A binder for this site on rosmarinate synthase-like isoform X1 from Salvia hispanica faced a mixed chemical problem: a strand offering backbone hydrogen bonds, with aromatic and aliphatic side chains nearby and charged residues around them. The structures and binding effects described here were all computed, and none was measured.

Target sequence: MKTRVIESTMVKPMEETPSGCVWLSNIDLVLPETHHTRCIYFYRCDGGASFFDTAALKAALSRTLVEFYPYAGRLRRDDNGRIEINCNGEGVSFVEVECDGALDDLGDFCIPRPDLSLAPTVDYSKGISTFLPFLVKLTRFKCSGATLGFAGEHHTTDGISGNNFINTWSAIARGLTTVPPASC

Starting minibinder, 72 residues: MVIEVDDDRDLRALFKALLKLLDSAKVEYDELNDRWTLFAPLSKDDDRTLVVYYDEEDGKYRARIERGVGFF

In silico complex, binder last:
Amino acid sequence: MKTRVIESTMVKPMEETPSGCVWLSNIDLVLPETHHTRCIYFYRCDGGASFFDTAALKAALSRTLVEFYPYAGRLRRDDNGRIEINCNGEGVSFVEVECDGALDDLGDFCIPRPDLSLAPTVDYSKGISTFLPFLVKLTRFKCSGATLGFAGEHHTTDGISGNNFINTWSAIARGLTTVPPASC
Amino acid sequence: MVIEVDDDRDLRALFKALLKLLDSAKVEYDELNDRWTLFAPLSKDDDRTLVVYYDEEDGKYRARIERGVGFF
């Protein structure tokens, strides 16, 4: 299975957002290391063009980041070693790739090894200021299937409701204003 | 009812089968604890979701049906 990068974008909030540092938790003093939780959504049908349209996904993300603007910031440690987010609006990494295989050919590699295939990779060797709080990888397959992979920094997604962030992004991407989809 | 998945090989076989049979699914991986959670909507028109998760109290993977689970 081969992949090719189509485009790499830093998606920023679509409007000016508050600046400054946001502290995530005092628990950081007990657990100084960080990691990213990885999540992969699999879609056998490349949904309607508007749902899987890359421009629509990025626009929805850009709108969502206005409310959830710390996700567009960068991590740092304060003088006491606490992890905080510098809300500087630098954006969320969004990488689109094309895979030369079909979704059904993925086998076991995508589930037990998300850092090898379908979720964004993070290099922890270069210091906390290089960690993005949230990264996105969209993979398009030849058979119309797609995967949408996320990597969310643990302190960020626990401290600033990661589920609400994802659900808001999804609702905007689907074009919903008042009622979420009743199914899938 | 509790459906037990006794080892990692069986868990992978279940995830692979579900990903092939359903229109969409989500897997979450907790790298720190080496734990998986699978979410699989039962159909496009159904708000029920099959959730396969690690039950910390029992030390085993279990499955249940939930309603109203958000799904991208």
């Amino acid at each position: 299975m081969k992949t090719r990068v189509i485009e790499s974008t830093m998606v920023k909030p679509m409007e000016e957002t508050p600046s400054g540092c946001v502290w995530l938790s005092n628990i950081d003093l007990v657990l100084p290391e960080t990691h990213h939780t990885r999540c992969i959504y699999f879609y056998r049908c490349d949904g309607g063009a508007s749902f899987f349209d890359t421009a629509a996904l990025k626009a929805a993300l850009s709108r969502t980041l206005v409310e959830f603007y710390p996700y567009a910031g960068r991590l740092r440690r304060d003088d006491n070693g606490r992890i905080e987010i510098n809300c500087n609006g630098e954006g969320v990494s969004f990488v689109e790739v094309e895979c030369d295989g079909a979704l059904d050919d993925l086998g076991d590699f995508c589930i037990p090894r998300p850092d090898l295939s379908l979720a964004p990779t993070v290099d922890y060797s270069k210091g906390i200021s290089t960690f993005l709080p949230f990264l996105v990888k969209l993979t398009r397959f030849k058979c119309s299937g797609a995967t949408l992979g996320f990597a969310g920094e643990h302190h960020t997604t626990d401290g600033i409701s990661g589920n609400n962030f994802i659900n808001t992004w999804s609702a905007i991407a689907r074009g919903l204003t008042t009622v979420p989809p009743a199914s899938c | 009812m509790v459906i037990e998945v006794d080892d990692d090989r069986d868990l992978r076989a279940l995830f692979k089968a579900l990903l092939k049979l359903l229109d969409s699914a989500k897997v979450e991986y907790d790298e720190l604890n080496d734990r998986w959670t699978l979410f699989a909507p039962l159909s496009k028109d159904d708000d029920r979701t099959l959730v396969v998760y690690y039950d910390e109290e029992d030390g085993k993977y279990r499955a249940r049906i939930e309603r109203g689970v958000g799904f991208f």

The starting design paired a strand with the target's Arg38 to Phe42, laid its first helix alongside, and set its terminal Phe72 in a hydrophobic pocket. In each round, a script made replacements in the incumbent, the best design so far.

The first round made p.Arg12Lys and p.Phe15Leu in the helix, where the old residues touched target Pro112 and Ile111, respectively. The design ranked higher and became the incumbent. Lys12 now met target Ile111 and Leu15 met Phe42, so the smaller pair may have seated the helix better.

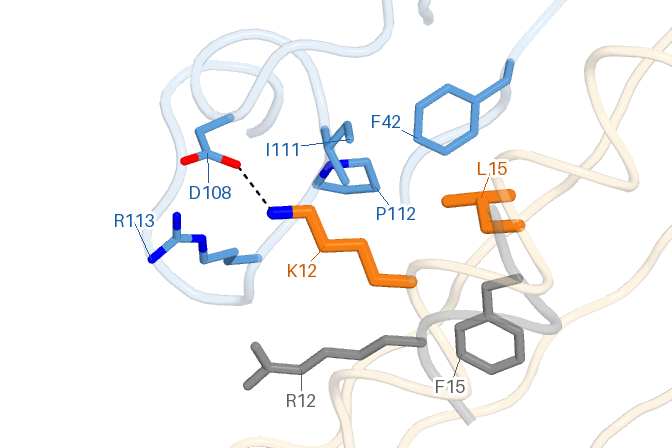
Replacements p.Arg12Lys and p.Phe15Leu near target Phe42, Ile111 and Pro112, with old side chains gray, new ones orange and target residues blue. These views use one predicted model apiece and draw its polar contacts as dashes; a bond that most other predictions lack is treated as absent in the text.

Next came p.Lys16Glu, at a helix position then without steady contact, and p.Phe72Tyr, whose old ring lay among target Tyr41, Leu57, Leu148, Phe150 and Trp169. This variant ranked far lower. Tyr72 lost the pocket packing, perhaps because its hydroxyl was costly to bury, and Glu16 brought a like charge near target Asp108.

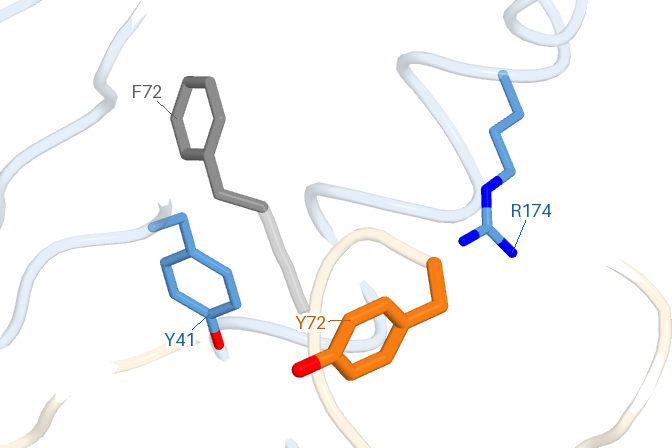
Replacement p.Phe72Tyr with target Tyr41 and Arg174, the old binder overlaid on the new pose.

Round three paired the loop replacements p.Glu31Lys and p.Phe71Lys. Glu31 had grazed target His36 and Arg38, while Phe71 rested on Tyr41 and Tyr43. The result ranked far below the incumbent. Lys31 found no steady partner, and Lys71 traded ring packing for a backbone hydrogen bond to target Ser170, probably a poor exchange.

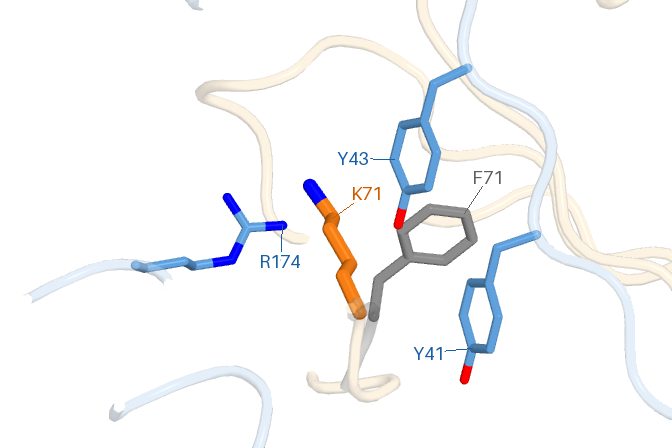
Replacement p.Phe71Lys with target Tyr41, Tyr43 and Arg174.

In round four, p.Leu15Trp, p.Lys44Glu and p.Phe72Leu altered a contact with target Phe42, a noncontacting loop residue and the pocket anchor. The ranking fell steeply. The pose shifted, and neither Trp15 nor binder Glu44 held a contact. Leu72 still entered the pocket but missed target Leu57, suggesting an incomplete fit, though tryptophan's bulk could equally have been responsible.

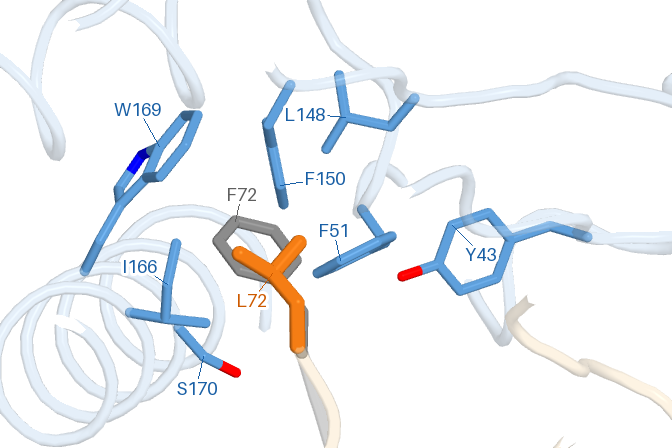
Replacement p.Phe72Leu among target Leu148, Phe150, Ile166 and Trp169.

Round five tried p.Tyr29Met, whose old strand residue lay on target Pro114, and p.Glu31Thr, at the position skimming His36 and Arg38. The two designs ranked about level, and the incumbent stayed. Met29 kept the backbone bond to target Arg38 and packed against that residue, apparently an even trade. Thr31 remained peripheral.

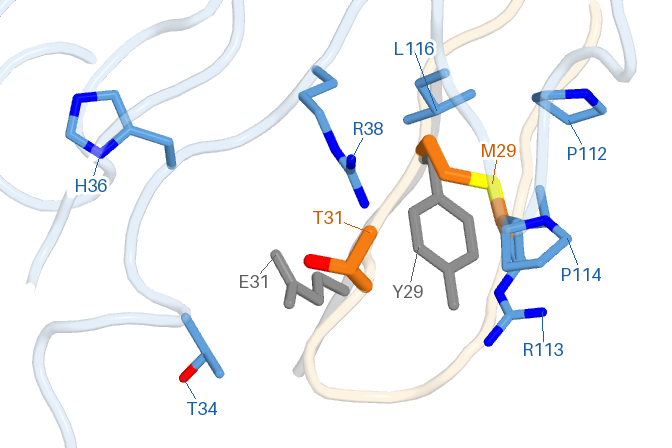
Replacements p.Tyr29Met and p.Glu31Thr near target His36, Arg38 and Pro114.

Then p.Asp23Gly changed a loop residue backbone-bonded to target Arg44, while p.Glu31Pro revisited the light contact with His36 and Arg38. This pair ranked higher and was carried forward. Gly23 preserved the bond, and Pro31 settled against target His35 and His36. Glycine may have eased one turn, or proline stiffened the other.

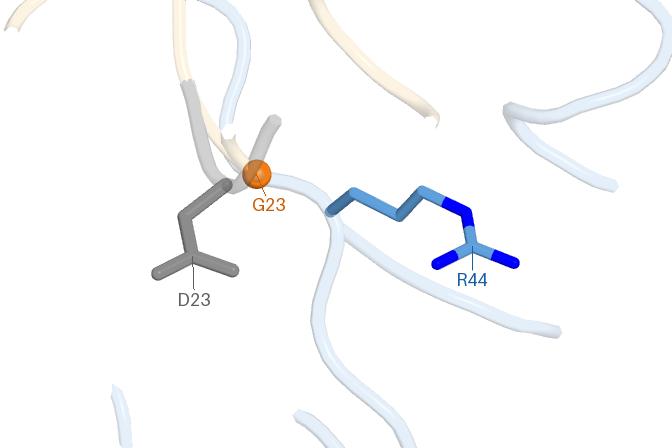
Replacement p.Asp23Gly beside target Arg44.

Round seven combined p.Lys16Arg and p.Phe71Tyr. Lys16 now lay on target Leu106, and Phe71 on Tyr41 and Tyr43. The ranking was essentially unchanged, so neither was kept. Arg16 brushed target Leu106 and Gly107, and Tyr71 still met Tyr41. Retaining the charge and the ring plausibly sufficed.

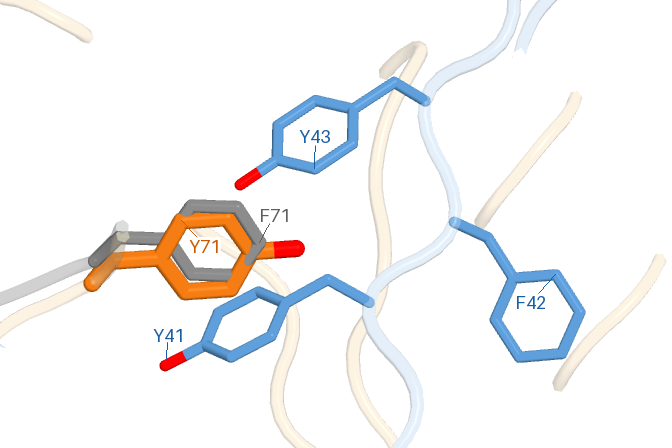
Replacement p.Phe71Tyr with target Tyr41, Phe42 and Tyr43.

The replacements p.Gly23His and p.Ser24Ala followed, at residues that bonded to the backbone of target Arg44 and packed on Tyr43, respectively. The variant ranked lower. Both contacts survived, leaving no clear local explanation, although binder Phe72 lost backbone bonds to target Ser170 and Arg174.

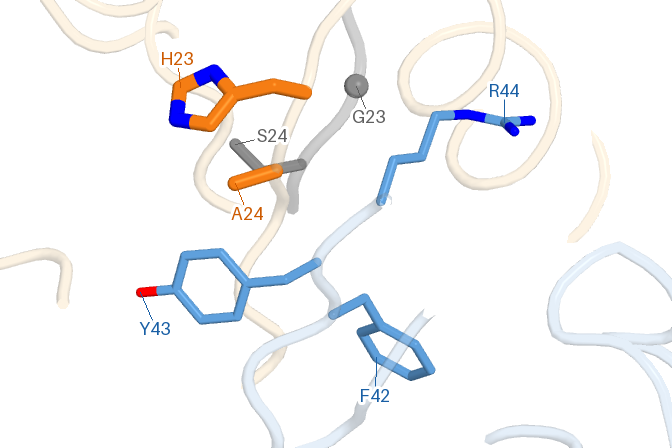
Replacements p.Gly23His and p.Ser24Ala beside target Phe42, Tyr43 and Arg44.

Round nine introduced p.Leu11Ile, p.Leu19Phe and p.Lys44Arg. Of the old residues, only Leu19 steadily touched the target, at Phe42. Ranking higher, this design took over as incumbent. Phe19 spread across target Phe42, Tyr43, Arg44, Leu103, Asp104 and Leu106, Ile11 reached Ile111, and binder Arg44 made no steady contact. The ring probably filled space that leucine left open, though its effect was not isolated.

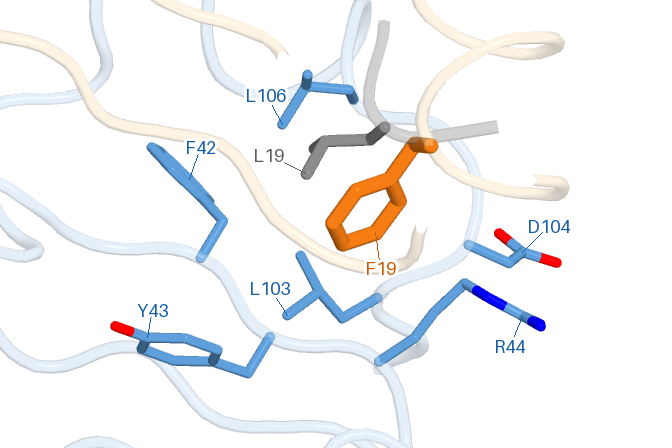
Replacement p.Leu19Phe among target Phe42, Tyr43, Arg44, Leu103 and Leu106.

In round ten, p.Asp8Ile and p.Leu15Val changed residues that both touched target Ile111, with Leu15 also on Leu106. The pair ranked much lower. Ile8 kept its partner, but Val15 moved to target Phe109 and binder Ile11 lost Ile111. Valine may have been too short, and both newcomers are beta-branched, which helices tend to disfavor.

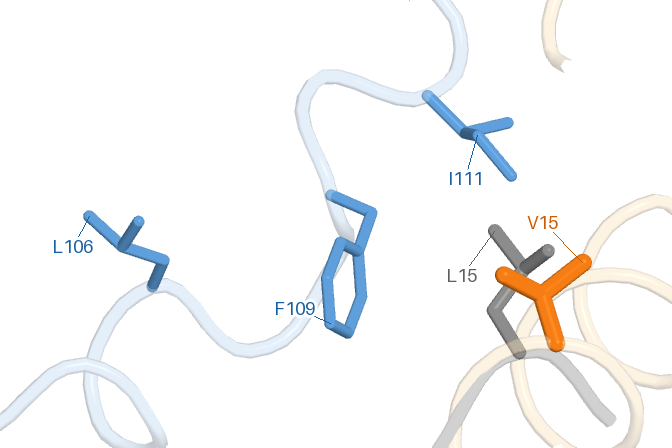
Replacement p.Leu15Val near target Leu106, Phe109 and Ile111.

Round eleven brought p.Lys26Val and p.Tyr29Val to the strand, where Lys26 lay on target Tyr41 and Tyr29 on Arg38 and Leu116. A large drop in rank followed. Val26 kept its contact, while Val29 retained the backbone bond but packed on target Pro114 and Leu116. Helix contacts with target Ile111 thinned too. Since methionine had been tolerated at 29, valine perhaps lacked reach.

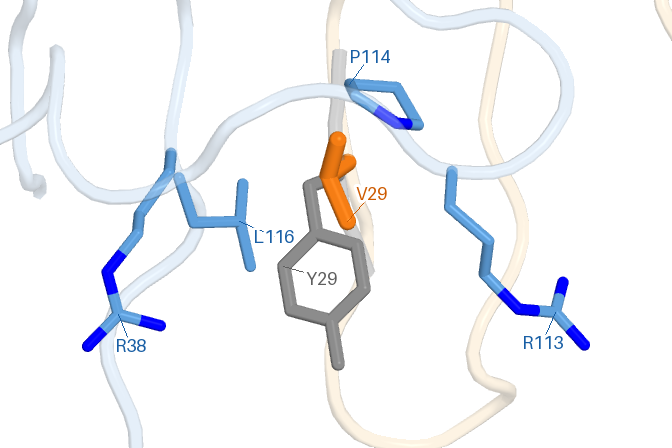
Replacement p.Tyr29Val near target Arg38, Pro114 and Leu116.

With p.Leu15Pro and p.Phe19Tyr, round twelve altered the helix residues lying against target Leu106 and, respectively, Ile111 and Phe42. The design ranked far lower. The pose moved, both newcomers met target Phe109, and Tyr19 hydrogen-bonded to the backbone of target Tyr43 and Arg44 while leaving Leu103 and Leu106. Proline likely distorted the helix, obscuring the hydroxyl's own effect.

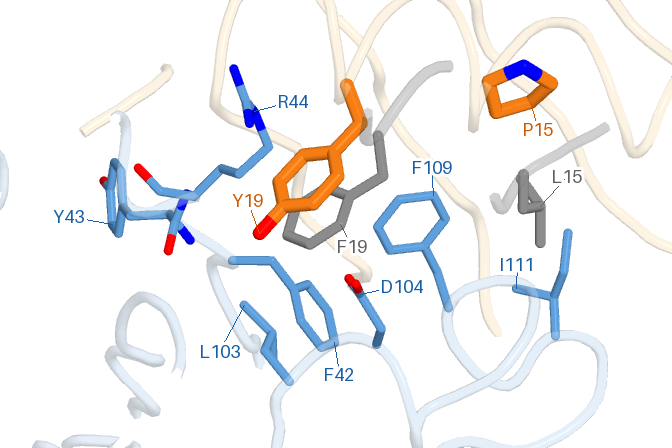
Replacements p.Phe19Tyr and p.Leu15Pro near target Phe42, Tyr43, Phe109 and Ile111.

Round thirteen made p.Lys16Asn, at a salt bridge to target Asp105, and p.Phe19Leu, at the broad contact spanning Phe42 and Leu103. It ranked below the incumbent. Asn16 touched target Gly107 instead, and Leu19 reached only Phe42. This supported the case for phenylalanine, although the lost charge pair could also have mattered.

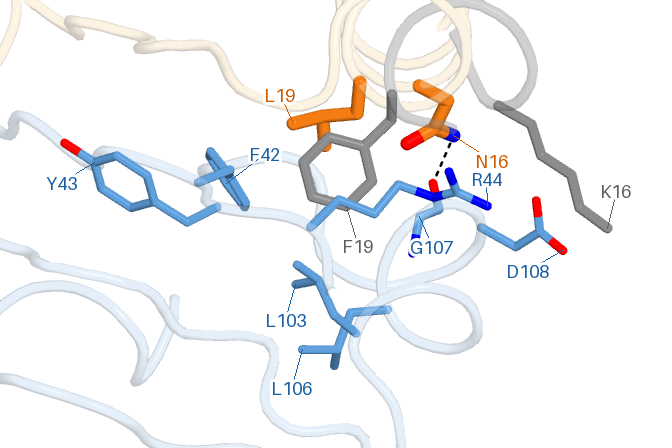
Replacements p.Phe19Leu and p.Lys16Asn near target Phe42, Leu103, Leu106 and Gly107.

Next were p.Leu15Tyr, p.Lys16Tyr and p.Asp30Lys. Leu15 had touched target Leu106 and Ile111, Lys16 had paired with Asp105, and strand residue Asp30 had no steady partner. The trio ranked lower. Both tyrosines landed on target Cys110 and Lys30 on Thr37, while binder Phe19 lost Tyr43 and Leu103. The added bulk may have displaced the helix.

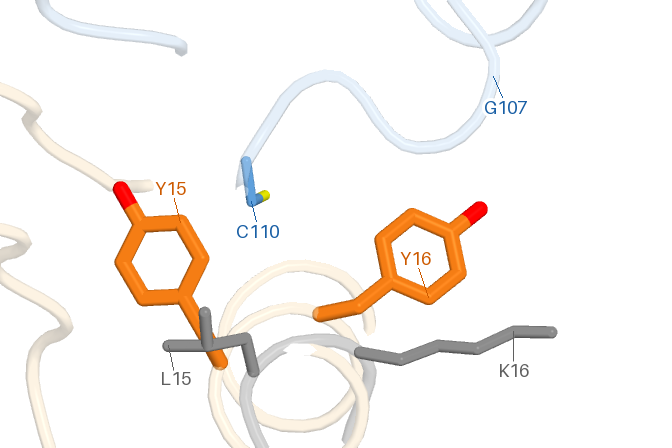
Replacements p.Lys16Tyr and p.Leu15Tyr near target Gly107 and Cys110, the old binder overlaid on the new pose.

Round fifteen applied p.Lys12Ser, p.Lys20Arg and p.Val27Glu. Lys12 had lain on target Gly107 and Ile111, Lys20 had backbone-bonded to Arg44, and Val27 had packed on Phe42 and Pro114. This design ranked much lower. Ser12 hydrogen-bonded to target Asp108 and Arg20 kept its bond. Glu27 stayed paired with target Ile40 but lost Pro114, and its charge probably suited that hydrophobic spot poorly.

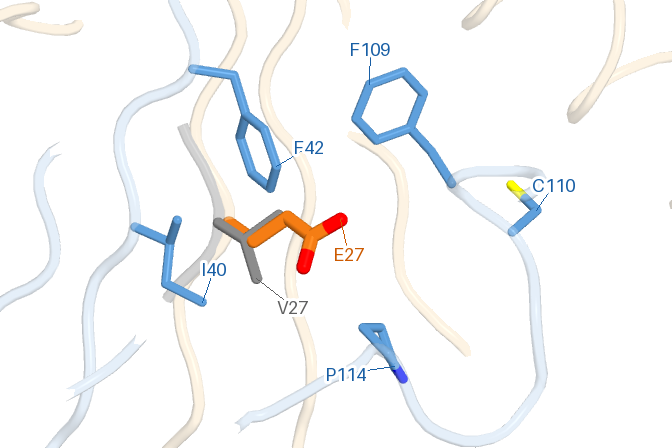
Replacement p.Val27Glu near target Ile40, Phe42 and Pro114.

The best design was the one from round nine, carrying p.Leu11Ile, p.Arg12Lys, p.Phe15Leu, p.Leu19Phe, p.Asp23Gly, p.Glu31Pro and p.Lys44Arg. It ranked far higher than the start, with a confidently predicted interface.

Final sequence: MVIEVDDDRDIKALLKALFKLLGSAKVEYDPLNDRWTLFAPLSRDDDRTLVVYYDEEDGKYRARIERGVGFF

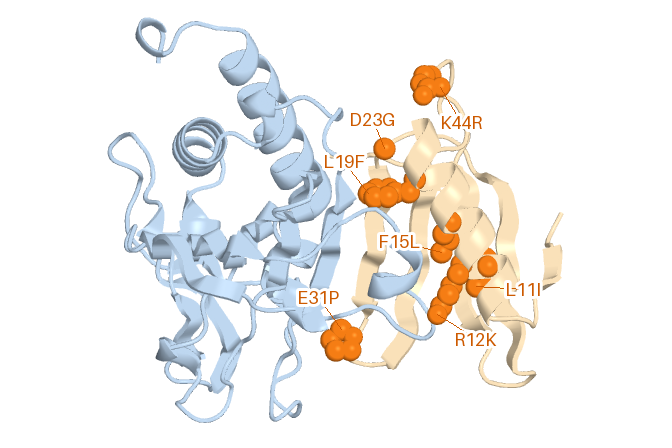
The final complex, with the target pale blue, the binder pale orange and side chains differing from the start as orange spheres.

Because replacements always came in groups, single-position preferences remained inferences. The predictions favored a binder strand paired with the target through positions 25, 27 and 29, with a small hydrophobe at 27 and a longer side chain at 29. They favored Phe72 in the pocket lined by target Leu148, Phe150 and Trp169, preceded by an aromatic residue, and Gly23 and Pro31 in the loops. On the binder helix, they preferred Phe19 between target Phe42 and Leu103, Ile11, Lys12 and Leu15 against Ile111, and a positive charge at 16 near Asp105. They counseled against charges at 27 and 71, hydroxyls on the rings at 19 and 72, leucine at 72, and valine, proline or large rings at 15.